# Mutating a minibinder against archaeal peptidyl-tRNA hydrolase

The starting design is a 65-residue, three-helix minibinder that lays its second helix across a largely helical face of archaeal peptidyl-tRNA hydrolase. All structures and outcomes here are computed predictions, plausible but untested by experiment.

Target sequence: MAYFDLRAADEYKLVVLVREDLKMTRGKIAAQTGHAVVNCLLSVMKKDSKSFERWTLNNQPIIVLRVNSEKELFEFKAILDAQSINNSVVCDAGRTEVEPGTITCMGIGPAAASVIDKITGELKML

Starting design: SSELVRAFRDVLRYFRRLARRDDDDDDGDEDDEDLMRAIILLVKLFIAAVQQGDDEAISFFFRYF

Computed backbone of the complex, before any changes:
Amino acid sequence: MAYFDLRAADEYKLVVLVREDLKMTRGKIAAQTGHAVVNCLLSVMKKDSKSFERWTLNNQPIIVLRVNSEKELFEFKAILDAQSINNSVVCDAGRTEVEPGTITCMGIGPAAASVIDKITGELKML
Amino acid sequence: SSELVRAFRDVLRYFRRLARRDDDDDDGDEDDEDLMRAIILLVKLFIAAVQQGDDEAISFFFRYF
Repeated sequence: MAYFDLRAADEYKLVVLVREDLKMTRGKIAAQTGHAVVNCLLSVMKKDSKSFERWTLNNQPIIVLRVNSEKELFEFKAILDAQSINNSVVCDAGRTEVEPGTITCMGIGPAAASVIDKITGELKML
Repeated sequence: SSELVRAFRDVLRYFRRLARRDDDDDDGDEDDEDLMRAIILLVKLFIAAVQQGDDEAISFFFRYF
């Protein structure tokens, strides 16, 4: 007798942490977000197709949050890596007002919202 | 497929038009939503290209985005 667990409320999402301290233009933020998402998807489509499928079934939600420094971004990365949560750091290629090689943002997931929220739930939306 | 490449090109052109607008425009919040919507659409087209094995569209995406 199998009754489905209603954990369907634990939706999957993809989160991008963006450095607001860099004062990037709106267009730059959007482009860097896109790169973060694509990098995460290239990884998860190969290595964790269930997370990709769950995310797609949830209509592919993408949430953008702000962080205030490179140090803060890498503190989150350390926690994510310790829990084996897919993530990708984006560096600027130097075509804009920021210095080449600057860490601009990090993509997280896609993964269960409940898991990501425990890590990033205090951050403000961009 | 030329269909996906055309879609990428059209959405990317629209994104670039939105992205070059000045930040001192009073309707900037609406532009931010449209910028993010355009990025989401580009990502969805990229996903479709990968799932279809459309190497032309995948190459176009990486060359121009």

Along helix 2, the binder's Met36, Ile39, Val43, Phe46, Ile47 and Val50 cover a mostly nonpolar surface that includes target Ala30, Val37, Val38, Leu42 and Met45. At one end, binder Asp32 forms a salt bridge with target Arg26. The binder's Phe15, Phe61, Phe62 and Phe65 add aromatic contacts. Each trial is compared with the working design, meaning the best so far.

## Trial 1

What happens with glutamate in place of the binder's Asp32 and tryptophan in place of Val43?

Result: The variant scores below the working design. Asp32 pairs with target Arg26 and Val43 rests on target Val37, but the variant cannot be placed reliably. Tryptophan may be too bulky for the middle of helix 2, though the two effects cannot be separated.

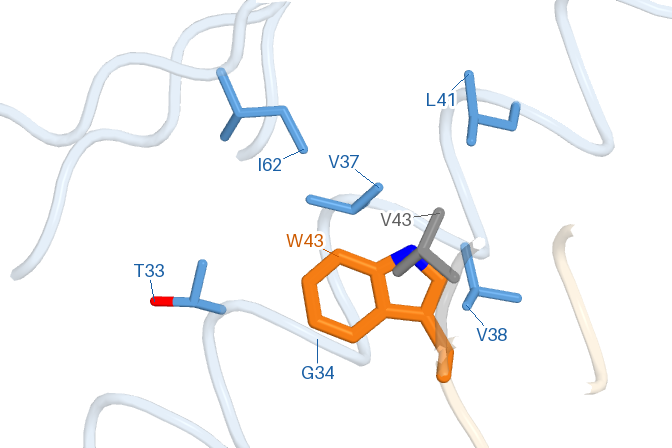
Tryptophan (orange) in place of Val43 (gray), with target residues including Val37, Val38 and Leu41 in blue. These views use one predicted model apiece and draw its polar contacts as dashes; the description keeps to bonds found in a majority of the models.

## Trial 2

How does the binder fare with alanine in place of Asp23 and aspartate in place of Gly28?

Result: It is predicted to bind more weakly. Both original loop residues meet target Arg26, Asp23 glancingly and Gly28 through a backbone hydrogen bond. The variant has no dependable placement. Losing glycine's flexibility could matter, but either mutation may be responsible.

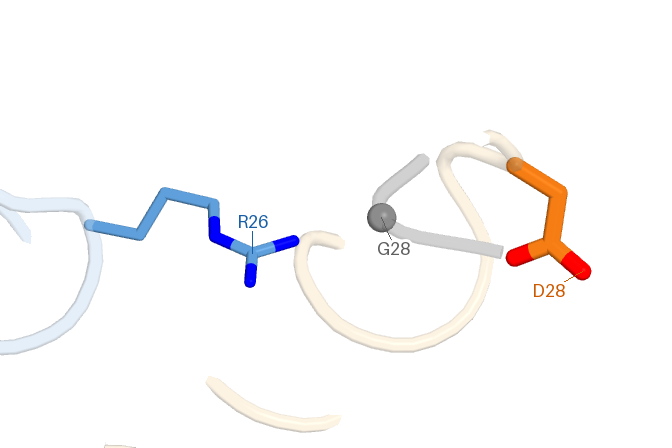
Aspartate in place of Gly28, overlaid on the earlier pose beside target Arg26.

## Trial 3

What does proline in place of the binder's terminal Phe65 do?

Result: The mutation is computed to be unfavorable. Phe65 lies against target Ala31, Gly34 and His35, with a backbone hydrogen bond to His35. Proline lacks both the aromatic ring and a backbone NH, which may explain why the binding arrangement becomes uncertain.

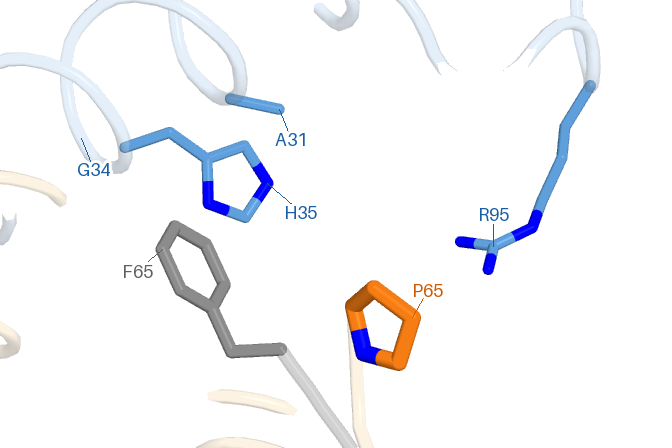
Proline in place of Phe65, overlaid on the earlier pose with target Ala31, Gly34 and His35.

## Trial 4

What follows from arginine in place of binder Phe15 and serine in place of Phe65?

Result: The pair scores below the working design. Phe15, in helix 1, covers target Ala30 and Ala31, and Phe65 also reaches Ala31. Polar side chains probably suit this patch poorly, but the variant's position is unresolved and neither mutation is isolated.

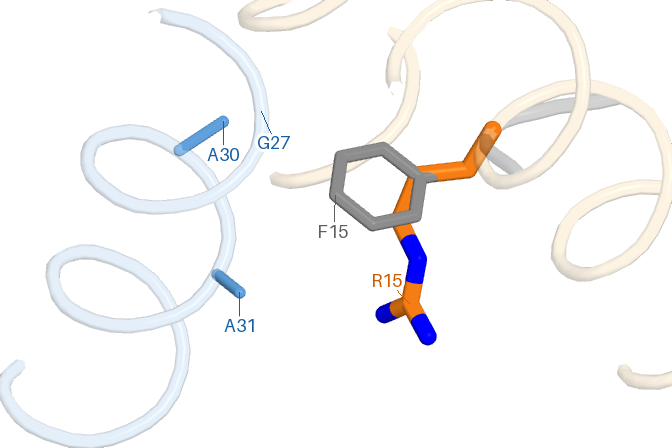
Arginine in place of Phe15, overlaid on the earlier pose with target Gly27, Ala30 and Ala31.

## Trial 5

What about tryptophan in place of binder Asp23, together with threonine in place of Ile47?

Result: Binding is predicted to weaken. Asp23 only grazes target Arg26, whereas Ile47, in helix 2, nestles against target Leu41, Phe52 and Trp55. Smaller, polar threonine may fit that hydrophobic cluster less well, although the tryptophan could also contribute. No trustworthy pose emerges, and the starting design remains the working design.

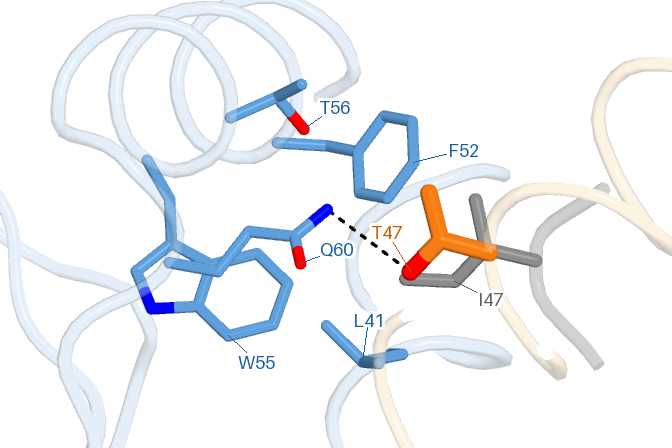
Threonine in place of Ile47, near target Leu41, Phe52 and Trp55.

## Trial 6

How do glutamine in place of Asp32 and histidine in place of Tyr64 affect the binder?

Result: It is predicted to bind more tightly, and both mutations enter the working design. Neutral Gln32 still lies against target Arg26 but gives up the salt bridge. Position 64, in helix 3, has no consistent target contact before or after. The contacts do not explain the gain, and neither mutation can be credited alone.

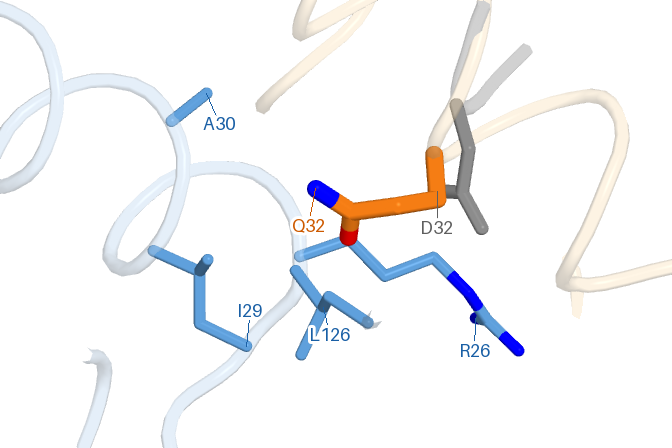
Glutamine in place of Asp32, with target Arg26, Ile29, Ala30 and Leu126.

## Trial 7

What is the effect of methionine in place of the binder's Phe61?

Result: The mutation is computed to be unfavorable. Phe61 reaches from helix 3 to target Val38, while the methionine variant has no reliable placement. Both side chains are hydrophobic, so the ring's shape or rigidity may be what counts.

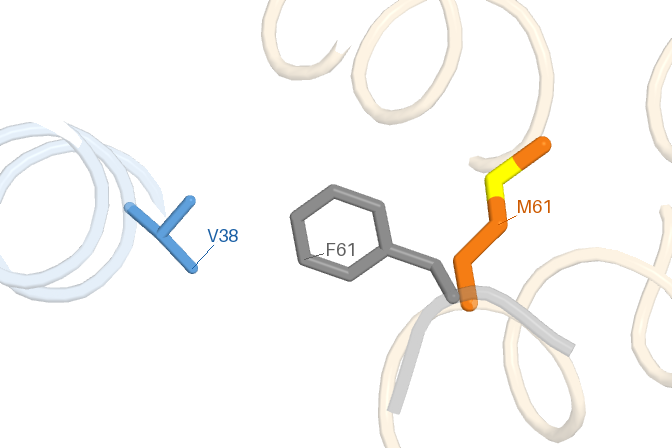
Methionine in place of Phe61, beside target Val38.

## Trial 8

What happens with alanine in place of binder Phe65?

Result: The variant scores far below the working design. Phe65 now covers target Gly34 and His35, and trimming it to a methyl group leaves the pose in doubt. Together with the proline result, this suggests that the patch needs a broad side chain.

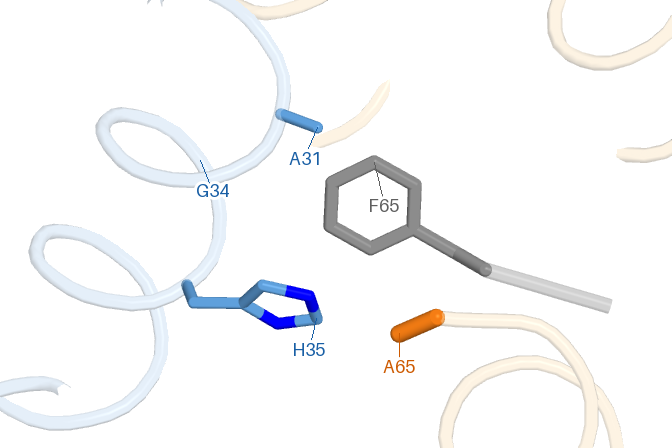
Alanine in place of Phe65, with target Ala31, Gly34 and His35.

## Trial 9

How does glutamine in place of the binder's Leu35 fare?

Result: This design is predicted to bind much more weakly. Leu35, in helix 2, sits against target Arg26 and Gly27, and the variant cannot be positioned with confidence. Burying a polar amide without good hydrogen-bond partners is costly, which is a possible cause.

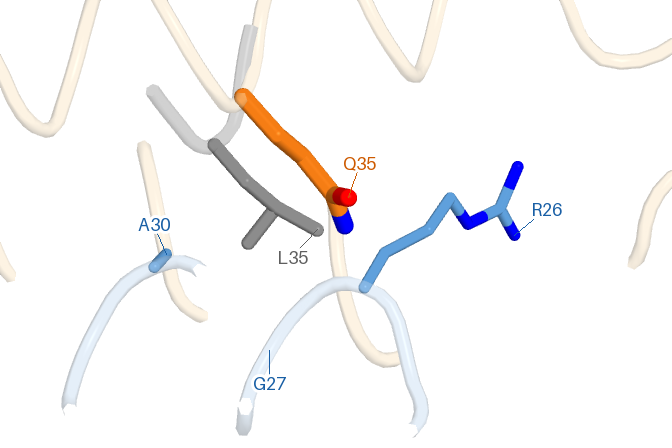
Glutamine in place of Leu35, with target Arg26, Gly27 and Ala30.

## Trial 10

What does arginine in place of binder Gln32 do?

Result: It scores below the working design. Arg32 keeps the contact with target Arg26 and adds a hydrogen bond to the backbone of target Leu126, while binder Phe15 loses target Gly27. Repulsion between the two arginines may outweigh the new bond.

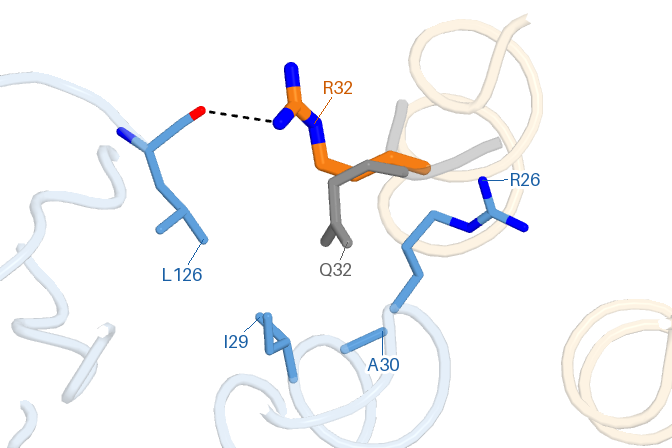
Arginine in place of Gln32, near target Arg26 and Leu126.

## Trial 11

What about phenylalanine in place of binder Leu35?

Result: The mutation is computed to be unfavorable. Position 35 trades target Arg26 and Gly27 for Ile29, Ala30 and Leu126, and the binder moves. Its Leu18, Ile39 and Phe62 gain contacts, but Phe15 leaves target Gly27 and Phe65 leaves target Gly34 and His35. Accommodating the ring seems to cost useful packing elsewhere.

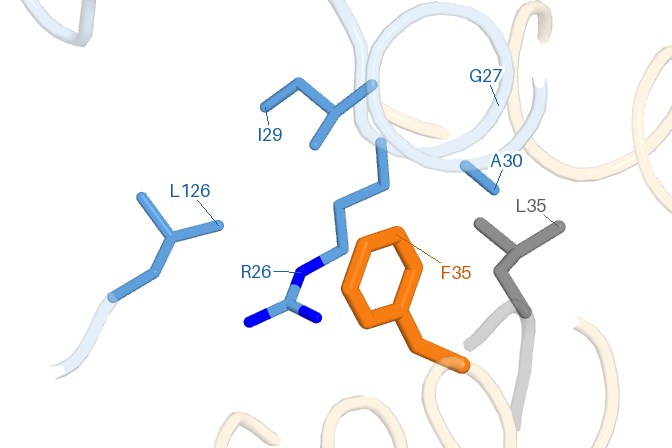
Phenylalanine in place of Leu35, with target Arg26, Ile29, Ala30 and Leu126.

## Trial 12

What follows from lysine in place of the binder's Asp26?

Result: The variant scores above the working design and replaces it. Neither side chain at this loop position touches the target consistently, so contacts offer no explanation. A positive charge might ease repulsion within the binder's very acidic loop.

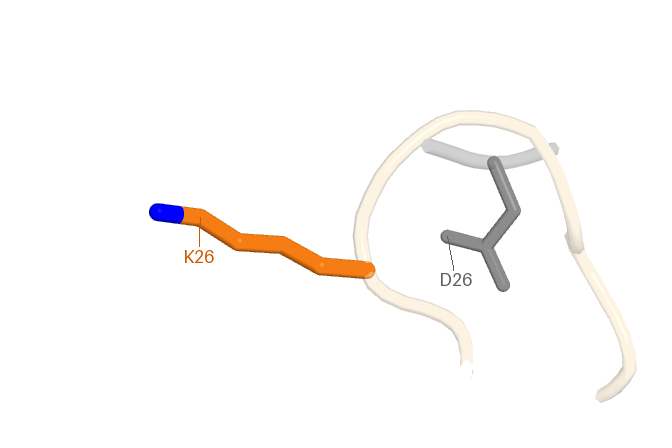
Lysine in place of Asp26, with the old binder overlaid on the new pose and no target residue near enough to draw.

## Trial 13

How does the binder respond to leucine in place of Met36?

Result: It is predicted to bind far more weakly. Met36 extends from helix 2 to target Ile29, Ala30, Thr33 and Val64. Leucine retains only Ala30 and Thr33, although binder Ile40 picks up target Ile62. The branched side chain apparently lacks the reach of the longer, flexible methionine.

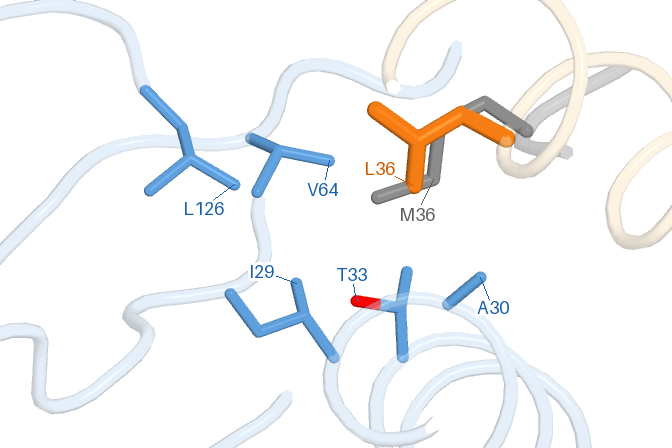
Leucine in place of Met36, with target Ile29, Ala30, Thr33 and Val64.

## Trial 14

What is the effect of tyrosine in place of binder Val50?

Result: The variant is predicted to bind far more tightly and becomes the working design. Near the end of helix 2, valine touches only target Met45, whereas tyrosine spans Leu42 and Met45. The binder also resettles: Leu18 gains target Gly27, Leu35 gains target Ala30 and Ile39 gains target Thr33. Meanwhile Gln32 loses target Arg26, Leu35 loses target Gly27 and Met36 loses target Ala30. Wider coverage of nonpolar surface probably helps, and the repositioning may too.

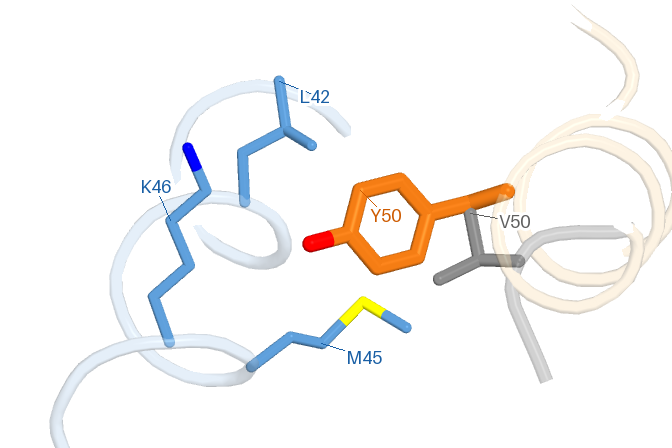
Tyrosine in place of Val50, with target Leu42, Met45 and Lys46.

## Trial 15

What happens with isoleucine in place of the binder's Phe15?

Result: The mutation is computed to be strongly unfavorable. Phe15 covers target Gly27, Ala30 and Ala31, but isoleucine makes no lasting contact. The binder shifts, gaining contacts at target Arg26 and Ala30 while losing others at target Gly27, Thr33 and Val64. Reaching such small target residues likely takes a large side chain.

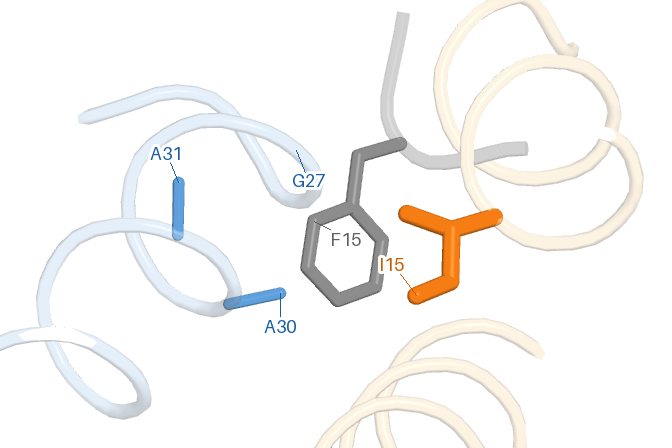
Isoleucine in place of Phe15, with target Gly27, Ala30 and Ala31.

## Trial 16

How does methionine in place of binder Leu35 fare?

Result: It scores about level with the working design, so leucine stays. Both touch target Arg26, and methionine exchanges target Ala30 for Ile29. Given the glutamine and phenylalanine results, this site appears to prefer a medium-sized nonpolar side chain.

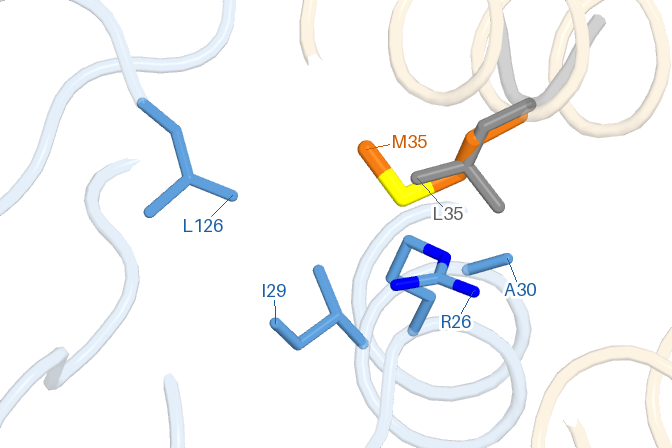
Methionine in place of Leu35, with target Arg26, Ile29 and Ala30.

## Trial 17

What does phenylalanine in place of the binder's Asp22 do?

Result: The variant scores far below the working design. Asp22, in the loop, rests on target Thr25, while phenylalanine merely brushes target Arg26. Binder Asp23 takes over at Thr25, Gln32 regains target Arg26, and Leu35 moves from target Ala30 to Gly27. Binder Leu18 and Met36 lose target Gly27 and Val64, respectively. The ring seems to find little to cover while disturbing other packing.

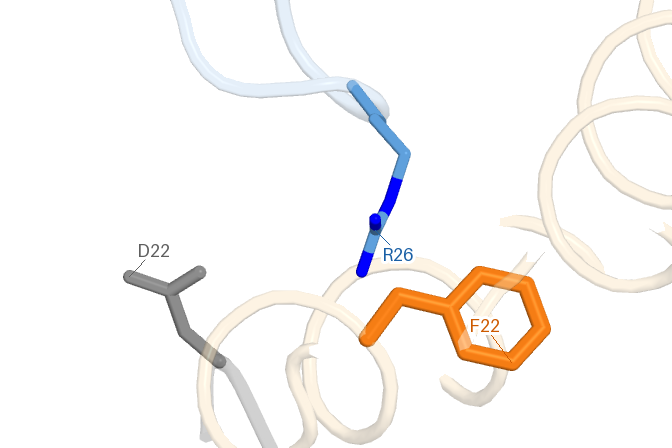
Phenylalanine in place of Asp22 near target Arg26, with the old binder overlaid on the new pose.

## Trial 18

What about valine in place of binder Leu18?

Result: Predicted binding is essentially unchanged, and leucine is retained. From helix 1, leucine touches target Gly27, while valine touches both Arg26 and Gly27. The position seems to tolerate either aliphatic side chain.

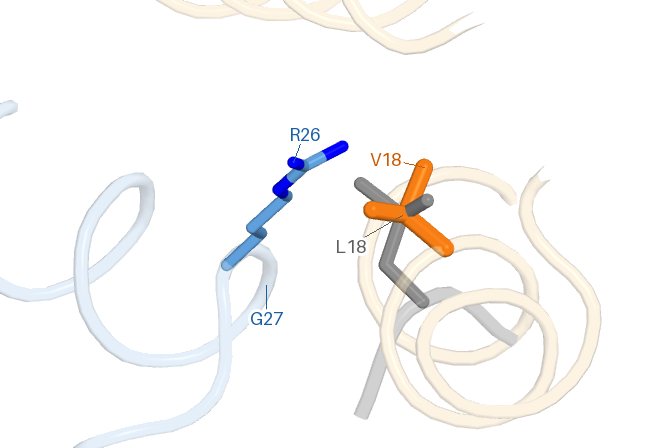
Valine in place of Leu18, with target Arg26 and Gly27.

## The final design

The best design comes from trial 14 and scores far above the start. It carries lysine in place of Asp26, glutamine in place of Asp32, tyrosine in place of Val50 and histidine in place of Tyr64. In its confidently modelled interface, binder Gln32 hydrogen-bonds to the backbone of target Leu126, and binder Lys44 to target Gln60.

Final sequence: SSELVRAFRDVLRYFRRLARRDDDDKDGDEDQEDLMRAIILLVKLFIAAYQQGDDEAISFFFRHF

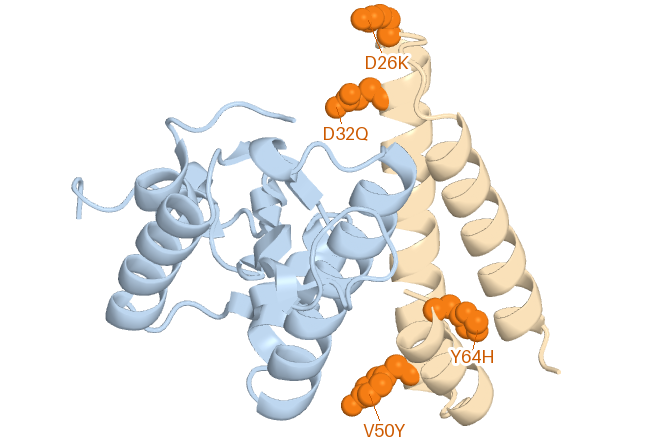
The whole final complex, with the target pale blue, the binder pale orange and the side chains that differ from the start as orange spheres.

## What this target wants from a binder

The predictions favor a closely fitted hydrophobic face on binder helix 2. That means leucine or methionine at 35 beside target Arg26, a long methionine at 36 reaching target Val64, and tyrosine at 50 over target Leu42 and Met45. Binder Ile39, Val43, Phe46 and Ile47 complete the face, though none is tested alone.

They also favor phenylalanine at binder positions 15, 61 and 65, covering the target helix from Gly27 to Val38. At binder position 32, neutral glutamine scores above arginine, and the starting salt bridge appears dispensable. In the binder's loop, aspartate at 22 and lysine at 26 are preferred to the alternatives tried.

The predictions argue against replacing those phenylalanines with smaller residues, putting a polar or aromatic side chain at 35, or adding a bulky ring at 22. Even leucine in place of Met36 is computed to be costly, so side-chain shape and reach appear to matter alongside hydrophobicity.